The target is a DUF6922 domain-containing protein from Bacteroidota, possibly a single domain of the full protein. Its site is a largely helical surface mixing aromatic, aliphatic and charged side chains.

Target sequence: MKLTKFSNHLFWDVNRDQLDLEKDKSFIIHRVLTYGLWQDWLLIRDYFGVDDIAQTAMKFKELDSKSLAFISAVSETDVHKFRCYITKQSVPKHWNF

Starting antibody Fv: VH: QVQLQESGPGLVKPSQTLSLTCTVSGYSITDGGAWNWIRQHPGKGLEWIGYISYSGSTSYNPSLKSRVTISRDTSKNQFSLKLSSVTAADTAVYYCARIEALGDYWGQGTLVTVSS VL: DVVMTQSPLSLPVTLGQPASISCRSSQSVPTFGGIAELEWFQQRPGQSPRLLIYGTSYRASGVPDRFSGSGSGTDFTLKISRVEAEDVGVYYCYQRQPGYQTFGQGTKLEIK

The predicted pose of the binder on its target:
Amino acid sequence: MKLTKFSNHLFWDVNRDQLDLEKDKSFIIHRVLTYGLWQDWLLIRDYFGVDDIAQTAMKFKELDSKSLAFISAVSETDVHKFRCYITKQSVPKHWNF
Amino acid sequence: QVQLQESGPGLVKPSQTLSLTCTVSGYSITDGGAWNWIRQHPGKGLEWIGYISYSGSTSYNPSLKSRVTISRDTSKNQFSLKLSSVTAADTAVYYCARIEALGDYWGQGTLVTVSS
Amino acid sequence: DVVMTQSPLSLPVTLGQPASISCRSSQSVPTFGGIAELEWFQQRPGQSPRLLIYGTSYRASGVPDRFSGSGSGTDFTLKISRVEAEDVGVYYCYQRQPGYQTFGQGTKLEIK
């Protein structure tokens, strides 16, 4: 799989030519889960596999709720295993004013 | 062109270990993807057994997990299935496969009969 | 875990007529970018399965446009607009999960 197949908007702020699928795996997966289109998801799904993606995503300090729900559901990984979920549970909630 | 082919004994006795090998040509099993074993019982539907990923990680069907081992030999570009303690209920056609969104690759299937 | 239930299990069809196969998931099928991760496979008699539809409605390479997929949530449909003799076989819906990949029971399409 070549990095040129990913949507242009994913790597706007970095030199795409210097990215490596294995060395930059966590960064690439985070960008695709957060900002990817369906075809970007297919690229990482077919290359890494859902289980590997979930294992990587469990270590993310932050991940938005929609992306977390998706990877938790598609991998059948309990949401409580994700670092970003634990972090969100420890943040005090605010009253709406 | 990517090709997958199953090989192994067609007859296995009860309580023994079923052992199959998938030989992959036209693609390296370490260059991404999940390399699957899927079976089909006579006159019935498809059942996923498990996979080994390009990195060597495995995932197994929970109903079979206690009896299944999937492994690979990257120097031969092969991955293998071992299913222990077989019974007649394990009689099936066994497929190796890689499934991609824009194309899939399956072996031709091999019948394994578990019989005395 | 997720159970995929197909209906009907046997589908006799007259050549040239439409066919419709339903698939229901016990849980909502995950979506990415609004697209549900639901696939269909075709297995012709004596052949290995092949991917027919991915992402609910995208045809795999070489699949004729008389095949279409639709659906969302828990309910999905495969349609054949005009059945041809080569369409005889078993059709499976399928959902990917890394610890549990689930096929439906299969729908056997036959010519009357």

The site includes Trp38, Trp41, Leu42, Arg45, Asp46, Tyr47 and Phe70 in helices, and Glu22 and Glu76 in loops. Numbering is sequential along each chain, and residues without a heavy-chain or light-chain label are the target's. All structures and binding effects here are computed, not measured. Each variant is compared with the template, the best design up to that point.

As for light-chain F32Y, the binder is predicted to end up binding far worse. In the template, this CDR-L1 phenylalanine nestles among Leu33, Gly36, Leu37, Trp38, Trp41 and Phe70, whereas the variant cannot be placed reliably. The hydrophobic pocket seems to fit phenylalanine closely, with no allowance for a hydroxyl.

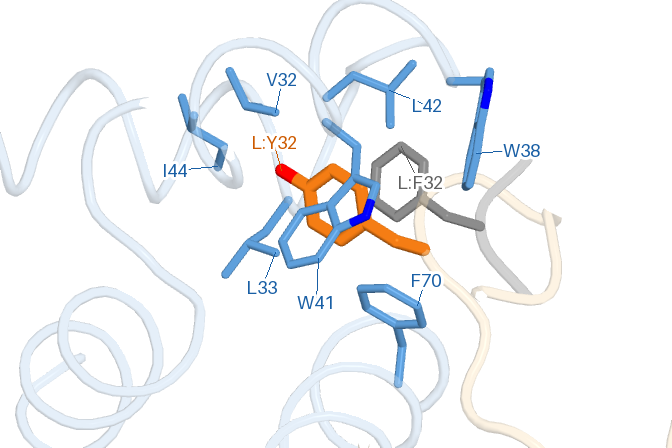
Light-chain F32Y overlaid on the template pose near Leu33, Trp38, Trp41 and Phe70, with the old side chain gray, the new one orange and target residues blue. In every panel, a dashed line is a polar contact in that particular model; a bond that most other predictions lack is treated as absent in the text.

Per the model, light-chain P30G probably impairs recognition of the target severely. The CDR-L1 proline rests against Phe70, Ala73 and Val74, and with glycine no dependable complex emerges. Losing the ring likely costs both nonpolar contact and loop rigidity.

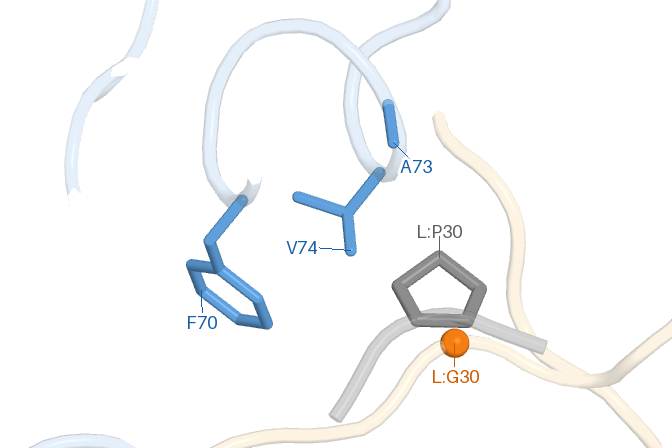
Light-chain P30G with Phe70, Ala73 and Val74.

The predicted effect of light-chain G55F is that binding gets much weaker. This CDR-L2 glycine only grazes Trp38, and the variant's placement is uncertain. There may be no room for a bulky ring here.

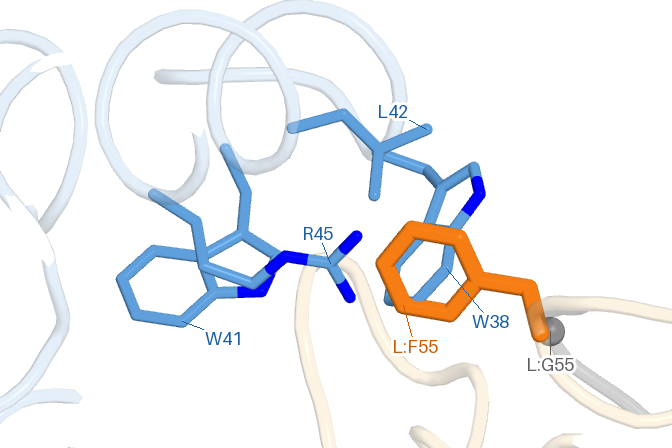
Light-chain G55F overlaid on the template pose near Trp38, Trp41, Leu42 and Arg45.

For this binder, light-chain E37D together with light-chain Y58N is predicted to help binding. The shorter CDR-L1 acid keeps its salt bridge to Arg45 but gives up contact with Trp38 and a hydrogen bond to Trp41. Either residue at the CDR-L2 position just brushes Trp38. Elsewhere, heavy-chain Leu102 gains contact with Leu42, heavy-chain Tyr54 shifts its hydrogen bond from Glu22 to Asp52, and light-chain Gln97 leaves Glu76. These contacts do not clearly explain the gain, and this variant cannot apportion it. Both mutations enter the template.

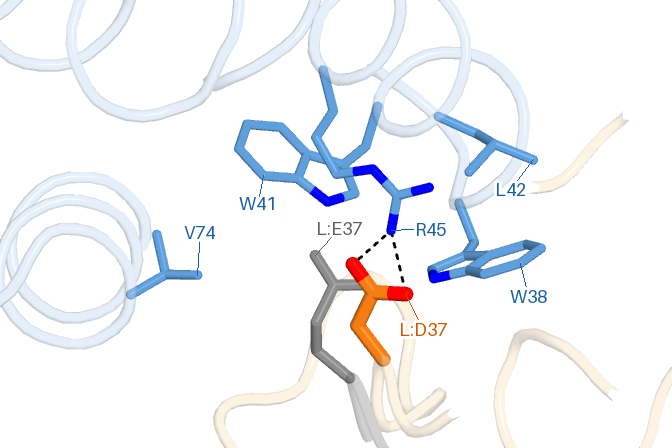
Light-chain E37D with Trp38, Trp41 and Arg45.

As for heavy-chain D31W, the binder is expected to end up binding worse. The CDR-H1 aspartate lightly touches Met1 and Tyr47, while tryptophan only skims Tyr47. The large ring finds no real packing, though such faint contacts say little about the loss.

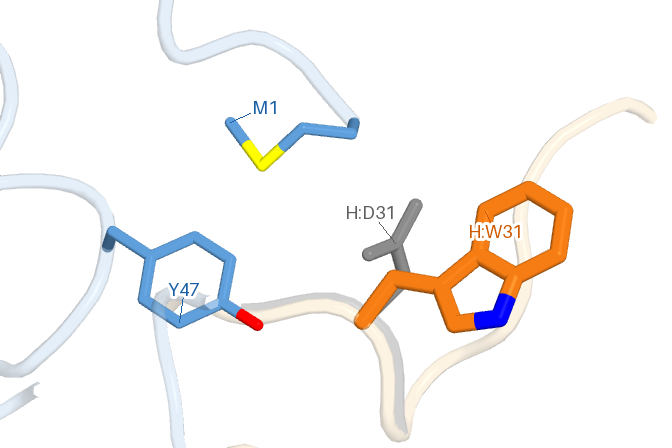
Heavy-chain D31W with Met1 and Tyr47.

Per the model, light-chain F32L with light-chain R96L probably impairs recognition greatly. The pair replaces the pocket-filling phenylalanine and a CDR-L3 arginine lying against Arg45, and no credible pose remains. Leucine may underfill the pocket, but either mutation could be responsible.

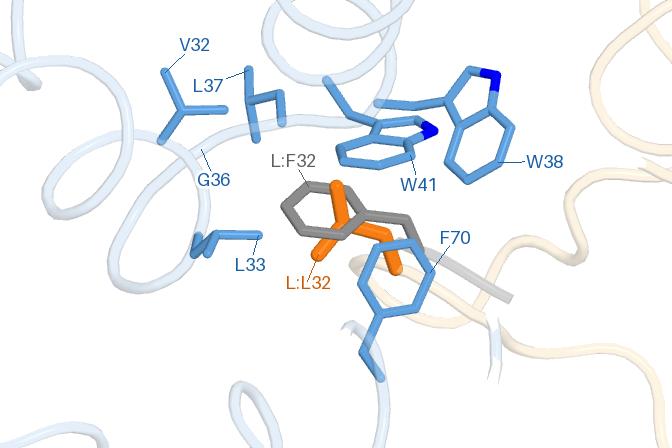
Light-chain F32L with Leu33, Trp38, Trp41 and Phe70.

The computed effect of heavy-chain Y51H with light-chain F32V is that binding gets far weaker. The CDR-H2 tyrosine makes only glancing contact with Asp51, so the smaller pocket residue is the likelier cause. The variant has no settled pose, however, and the two effects are not separated.

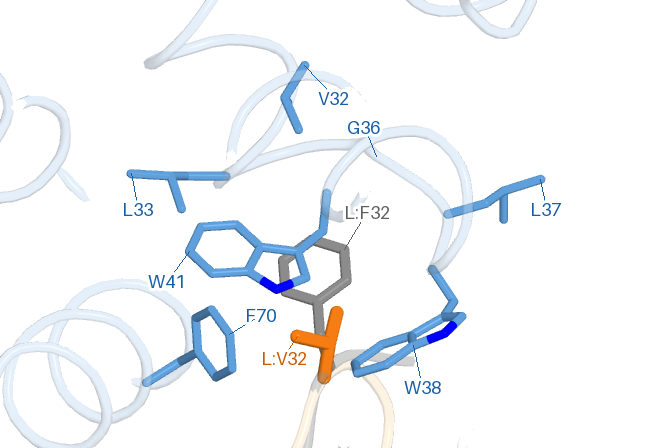
Light-chain F32V with Leu33, Trp38, Trp41 and Phe70.

For this binder, heavy-chain G33R with light-chain F32I is predicted to hinder binding severely, and the complex cannot be modelled with confidence. In the template, the CDR-H1 glycine forms backbone hydrogen bonds with Asp46 and Tyr47. Arginine could crowd that close approach, and isoleucine lacks the flat ring that fills the pocket, so either may contribute.

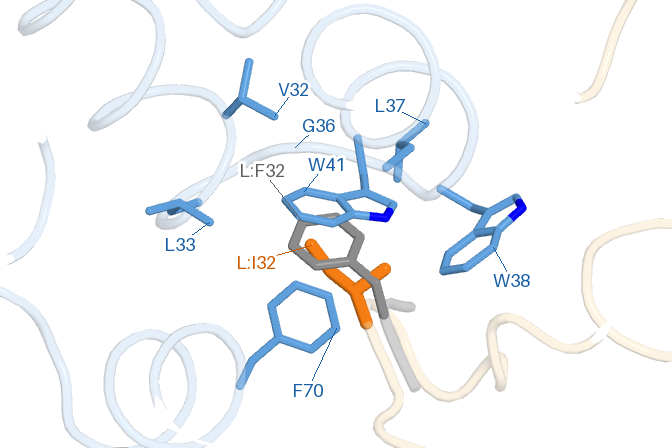
Light-chain F32I with Leu33, Trp38, Trp41 and Phe70.

As for heavy-chain S57R, the binder is predicted to bind about as well as before. The CDR-H2 serine has no consistent partner, whereas arginine forms a salt bridge with Asp51 and lies against Asp52 and Gln55. Heavy-chain Tyr54 switches from Asp52 to Glu22, and light-chain Gln97 regains Glu76. An exposed ion pair may barely repay the cost of desolvating and ordering the arginine. The mutation is not kept.

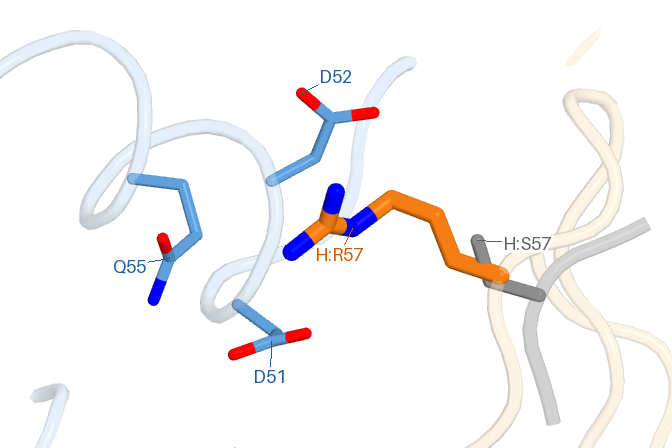
Heavy-chain S57R with Asp51, Asp52 and Gln55.

Per the model, heavy-chain Y54F probably impairs recognition sharply. The CDR-H2 ring still sits against Tyr47 and Phe48 and now meets Glu22, but its hydrogen bond to Asp52 is gone. Heavy-chain Leu102 also leaves Leu42, while light-chain Arg96 gains a salt bridge to Asp46. The hydroxyl appears to matter beside these acidic residues.

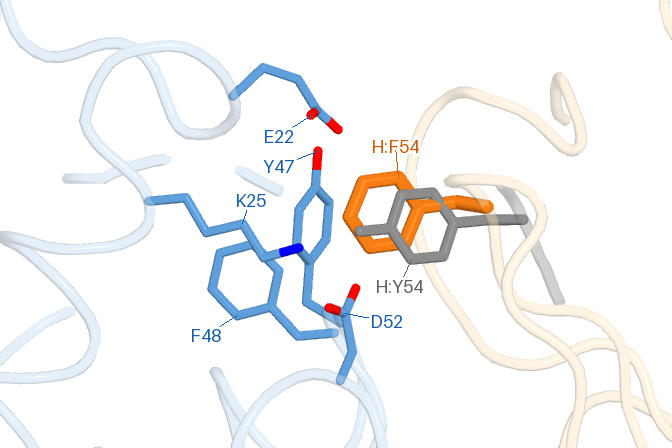
Heavy-chain Y54F with Glu22, Tyr47, Phe48 and Asp52.

The predicted effect of light-chain P98G is that binding gets stronger. The CDR-L3 proline leans on Ser75, whereas glycine makes a backbone hydrogen bond with Val74. Being small and flexible, glycine plausibly lets the main chain draw closer. Light-chain Gln97 regains Glu76, heavy-chain Tyr54 trades Asp52 for Glu22, and heavy-chain Leu102 loses Leu42. This variant becomes the template.

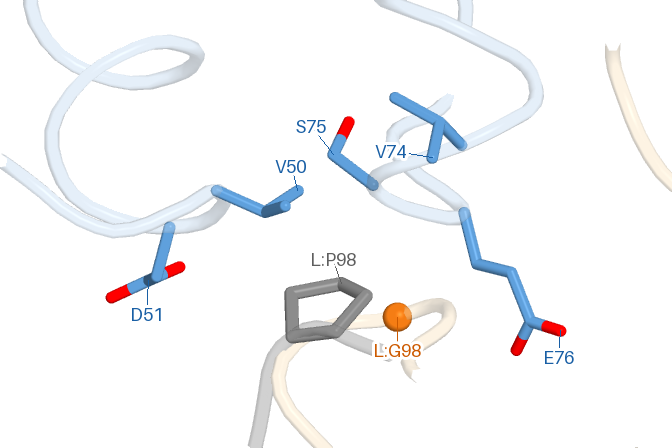
Light-chain P98G with Val74, Ser75 and Glu76.

For this binder, heavy-chain G33S is expected to hinder binding. Serine retains the backbone hydrogen bond to Tyr47 but loses the one to Asp46. Even a small side chain seems to disturb the fit of CDR-H1 against this helix.

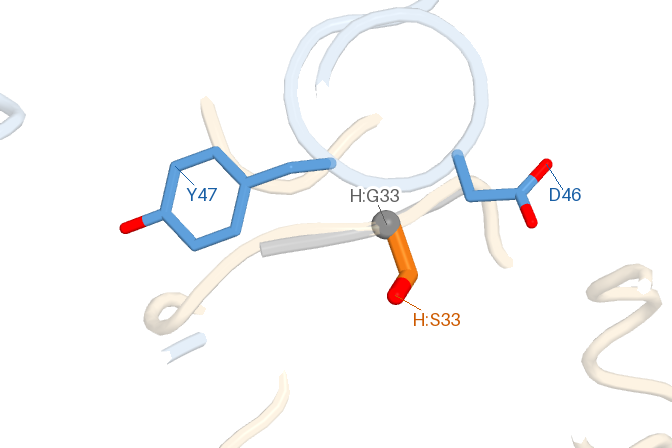
Heavy-chain G33S with Asp46 and Tyr47.

As for light-chain G98V, the binder is predicted to end up binding much worse. The backbone bond to Val74 disappears, leaving marginal contact with Val74 and Glu76, and light-chain Gln97 loses Glu76. Valine, unlike proline, has a backbone NH, so glycine's advantage probably also depends on its size or conformational freedom.

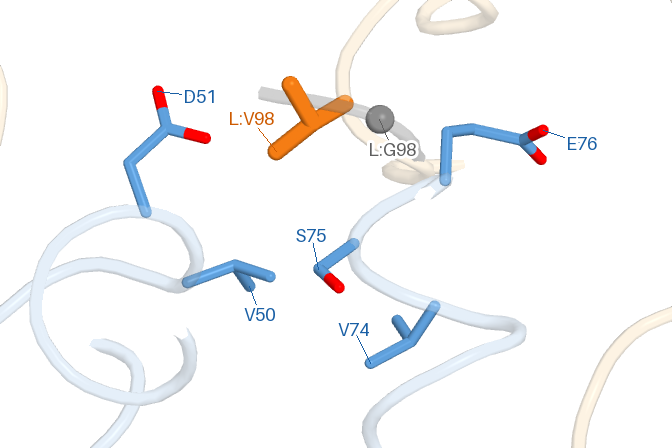
Light-chain G98V with Val74, Ser75 and Glu76.

Per the model, heavy-chain Y54F on the current template probably impairs recognition severely. Here the tyrosine hydrogen-bonds to Glu22 and contacts Tyr47 and Phe48, and phenylalanine leaves the pose unresolved. The hydroxyl thus seems valuable whichever acid it faces.

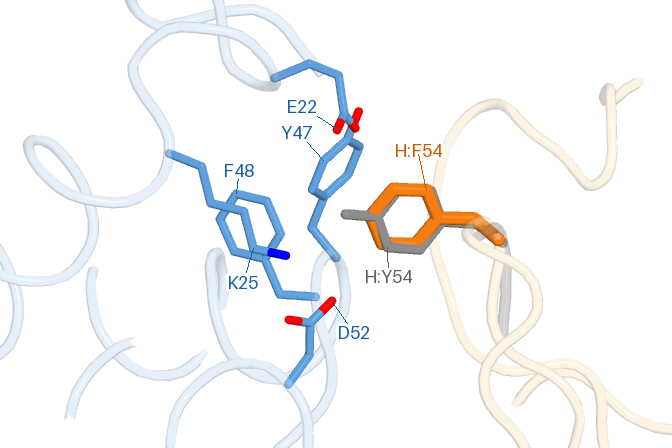
Heavy-chain Y54F with Glu22, Lys25, Tyr47 and Phe48.

The computed effect of light-chain Q97R is that binding gets stronger. The CDR-L3 glutamine simply rests on Glu76. Arginine adds a salt bridge to that residue, contact with Val74 and a hydrogen bond to the Ala73 backbone. Its length and positive charge appear to suit this acidic end of a helix. The mutation is carried forward.

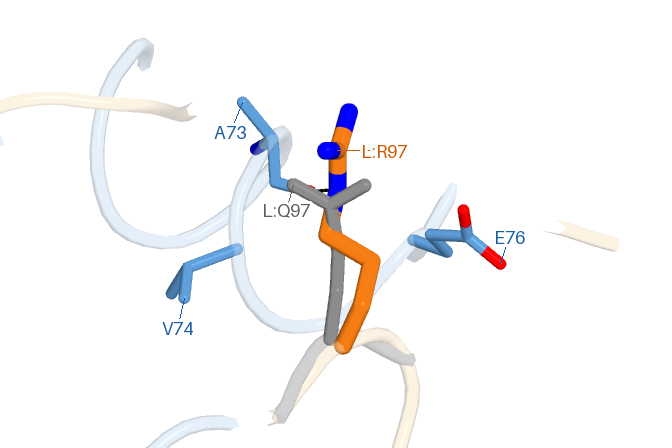
Light-chain Q97R with Ala73, Val74 and Glu76.

For this binder, light-chain R96D is predicted to hinder binding greatly. The arginine lies against Arg45 despite their like charges, yet the nominally complementary aspartate yields no trustworthy pose. Light-chain Asp37 and light-chain Glu39 already pair with Arg45, so another acid may overload the cluster while also removing packing.

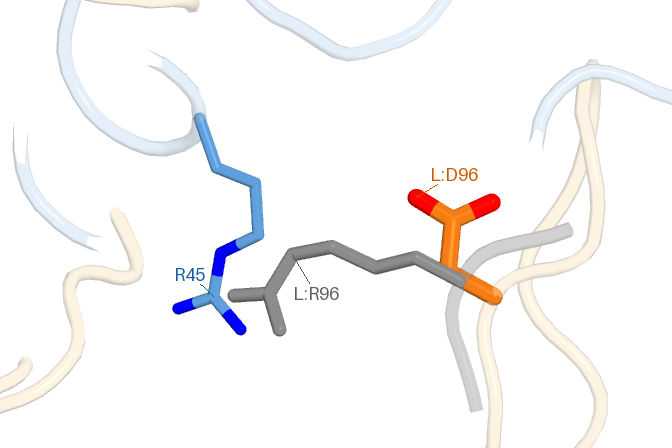
Light-chain R96D overlaid on the template pose near Arg45.

As for light-chain N58Y, the binder is expected to bind about as well as before. The restored tyrosine lies against Trp38, which asparagine hardly reaches, without evident benefit, so the template keeps asparagine. This hints that light-chain E37D drove the earlier paired gain, although the background has since changed.

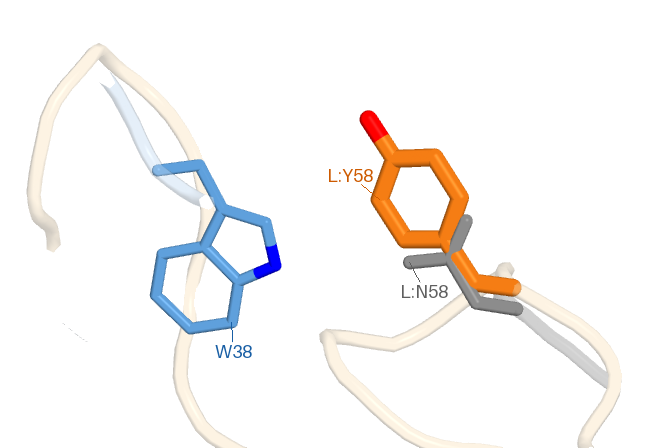
Light-chain N58Y with Trp38.

The best design overall carries light-chain E37D, Y58N, Q97R and P98G, with the heavy chain unchanged. Its interface is modelled with confidence, and it is predicted to bind far better than the starting antibody.

Final sequence: VH: QVQLQESGPGLVKPSQTLSLTCTVSGYSITDGGAWNWIRQHPGKGLEWIGYISYSGSTSYNPSLKSRVTISRDTSKNQFSLKLSSVTAADTAVYYCARIEALGDYWGQGTLVTVSS VL: DVVMTQSPLSLPVTLGQPASISCRSSQSVPTFGGIADLEWFQQRPGQSPRLLIYGTSNRASGVPDRFSGSGSGTDFTLKISRVEAEDVGVYYCYQRRGGYQTFGQGTKLEIK

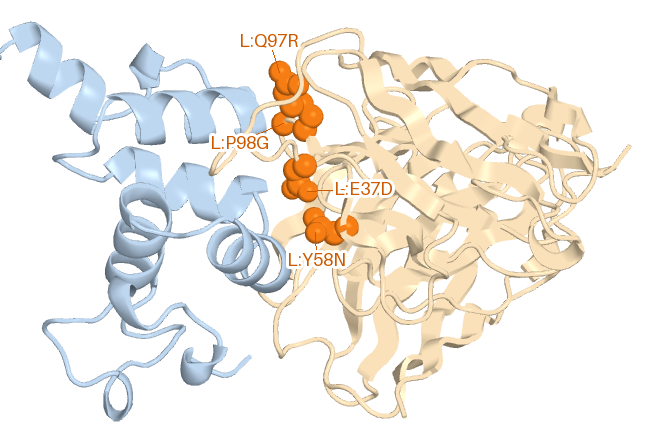
The final complex, with the target pale blue, the binder pale orange and side chains that differ from the start as orange spheres.

Against this target, the predictions favor phenylalanine at light-chain 32 in the pocket lined by Trp38, Trp41 and Phe70, with light-chain Pro30 covering the adjacent nonpolar patch. Around Arg45 they favor light-chain Asp37 and light-chain Glu39, with light-chain Arg96 retained. Near Val74 and Glu76, they favor a long cation at light-chain 97 followed by glycine. Heavy-chain Gly33 preserves the backbone bonds to Asp46 and Tyr47. Heavy-chain 54, against Tyr47 and Phe48, is best left as tyrosine, although its hydrogen bond varies between models and is not seen in the final one.

The predictions disfavor replacing the pocket phenylalanine, though only tyrosine is tested alone, and disfavor adding bulk at heavy-chain 31 and 33 or light-chain 55 and 98. Charge matching is not a sufficient guide, since an acid at light-chain 96 is predicted to be very costly. Extra peripheral contacts, as at heavy-chain 57 and light-chain 58, bring no predicted gain.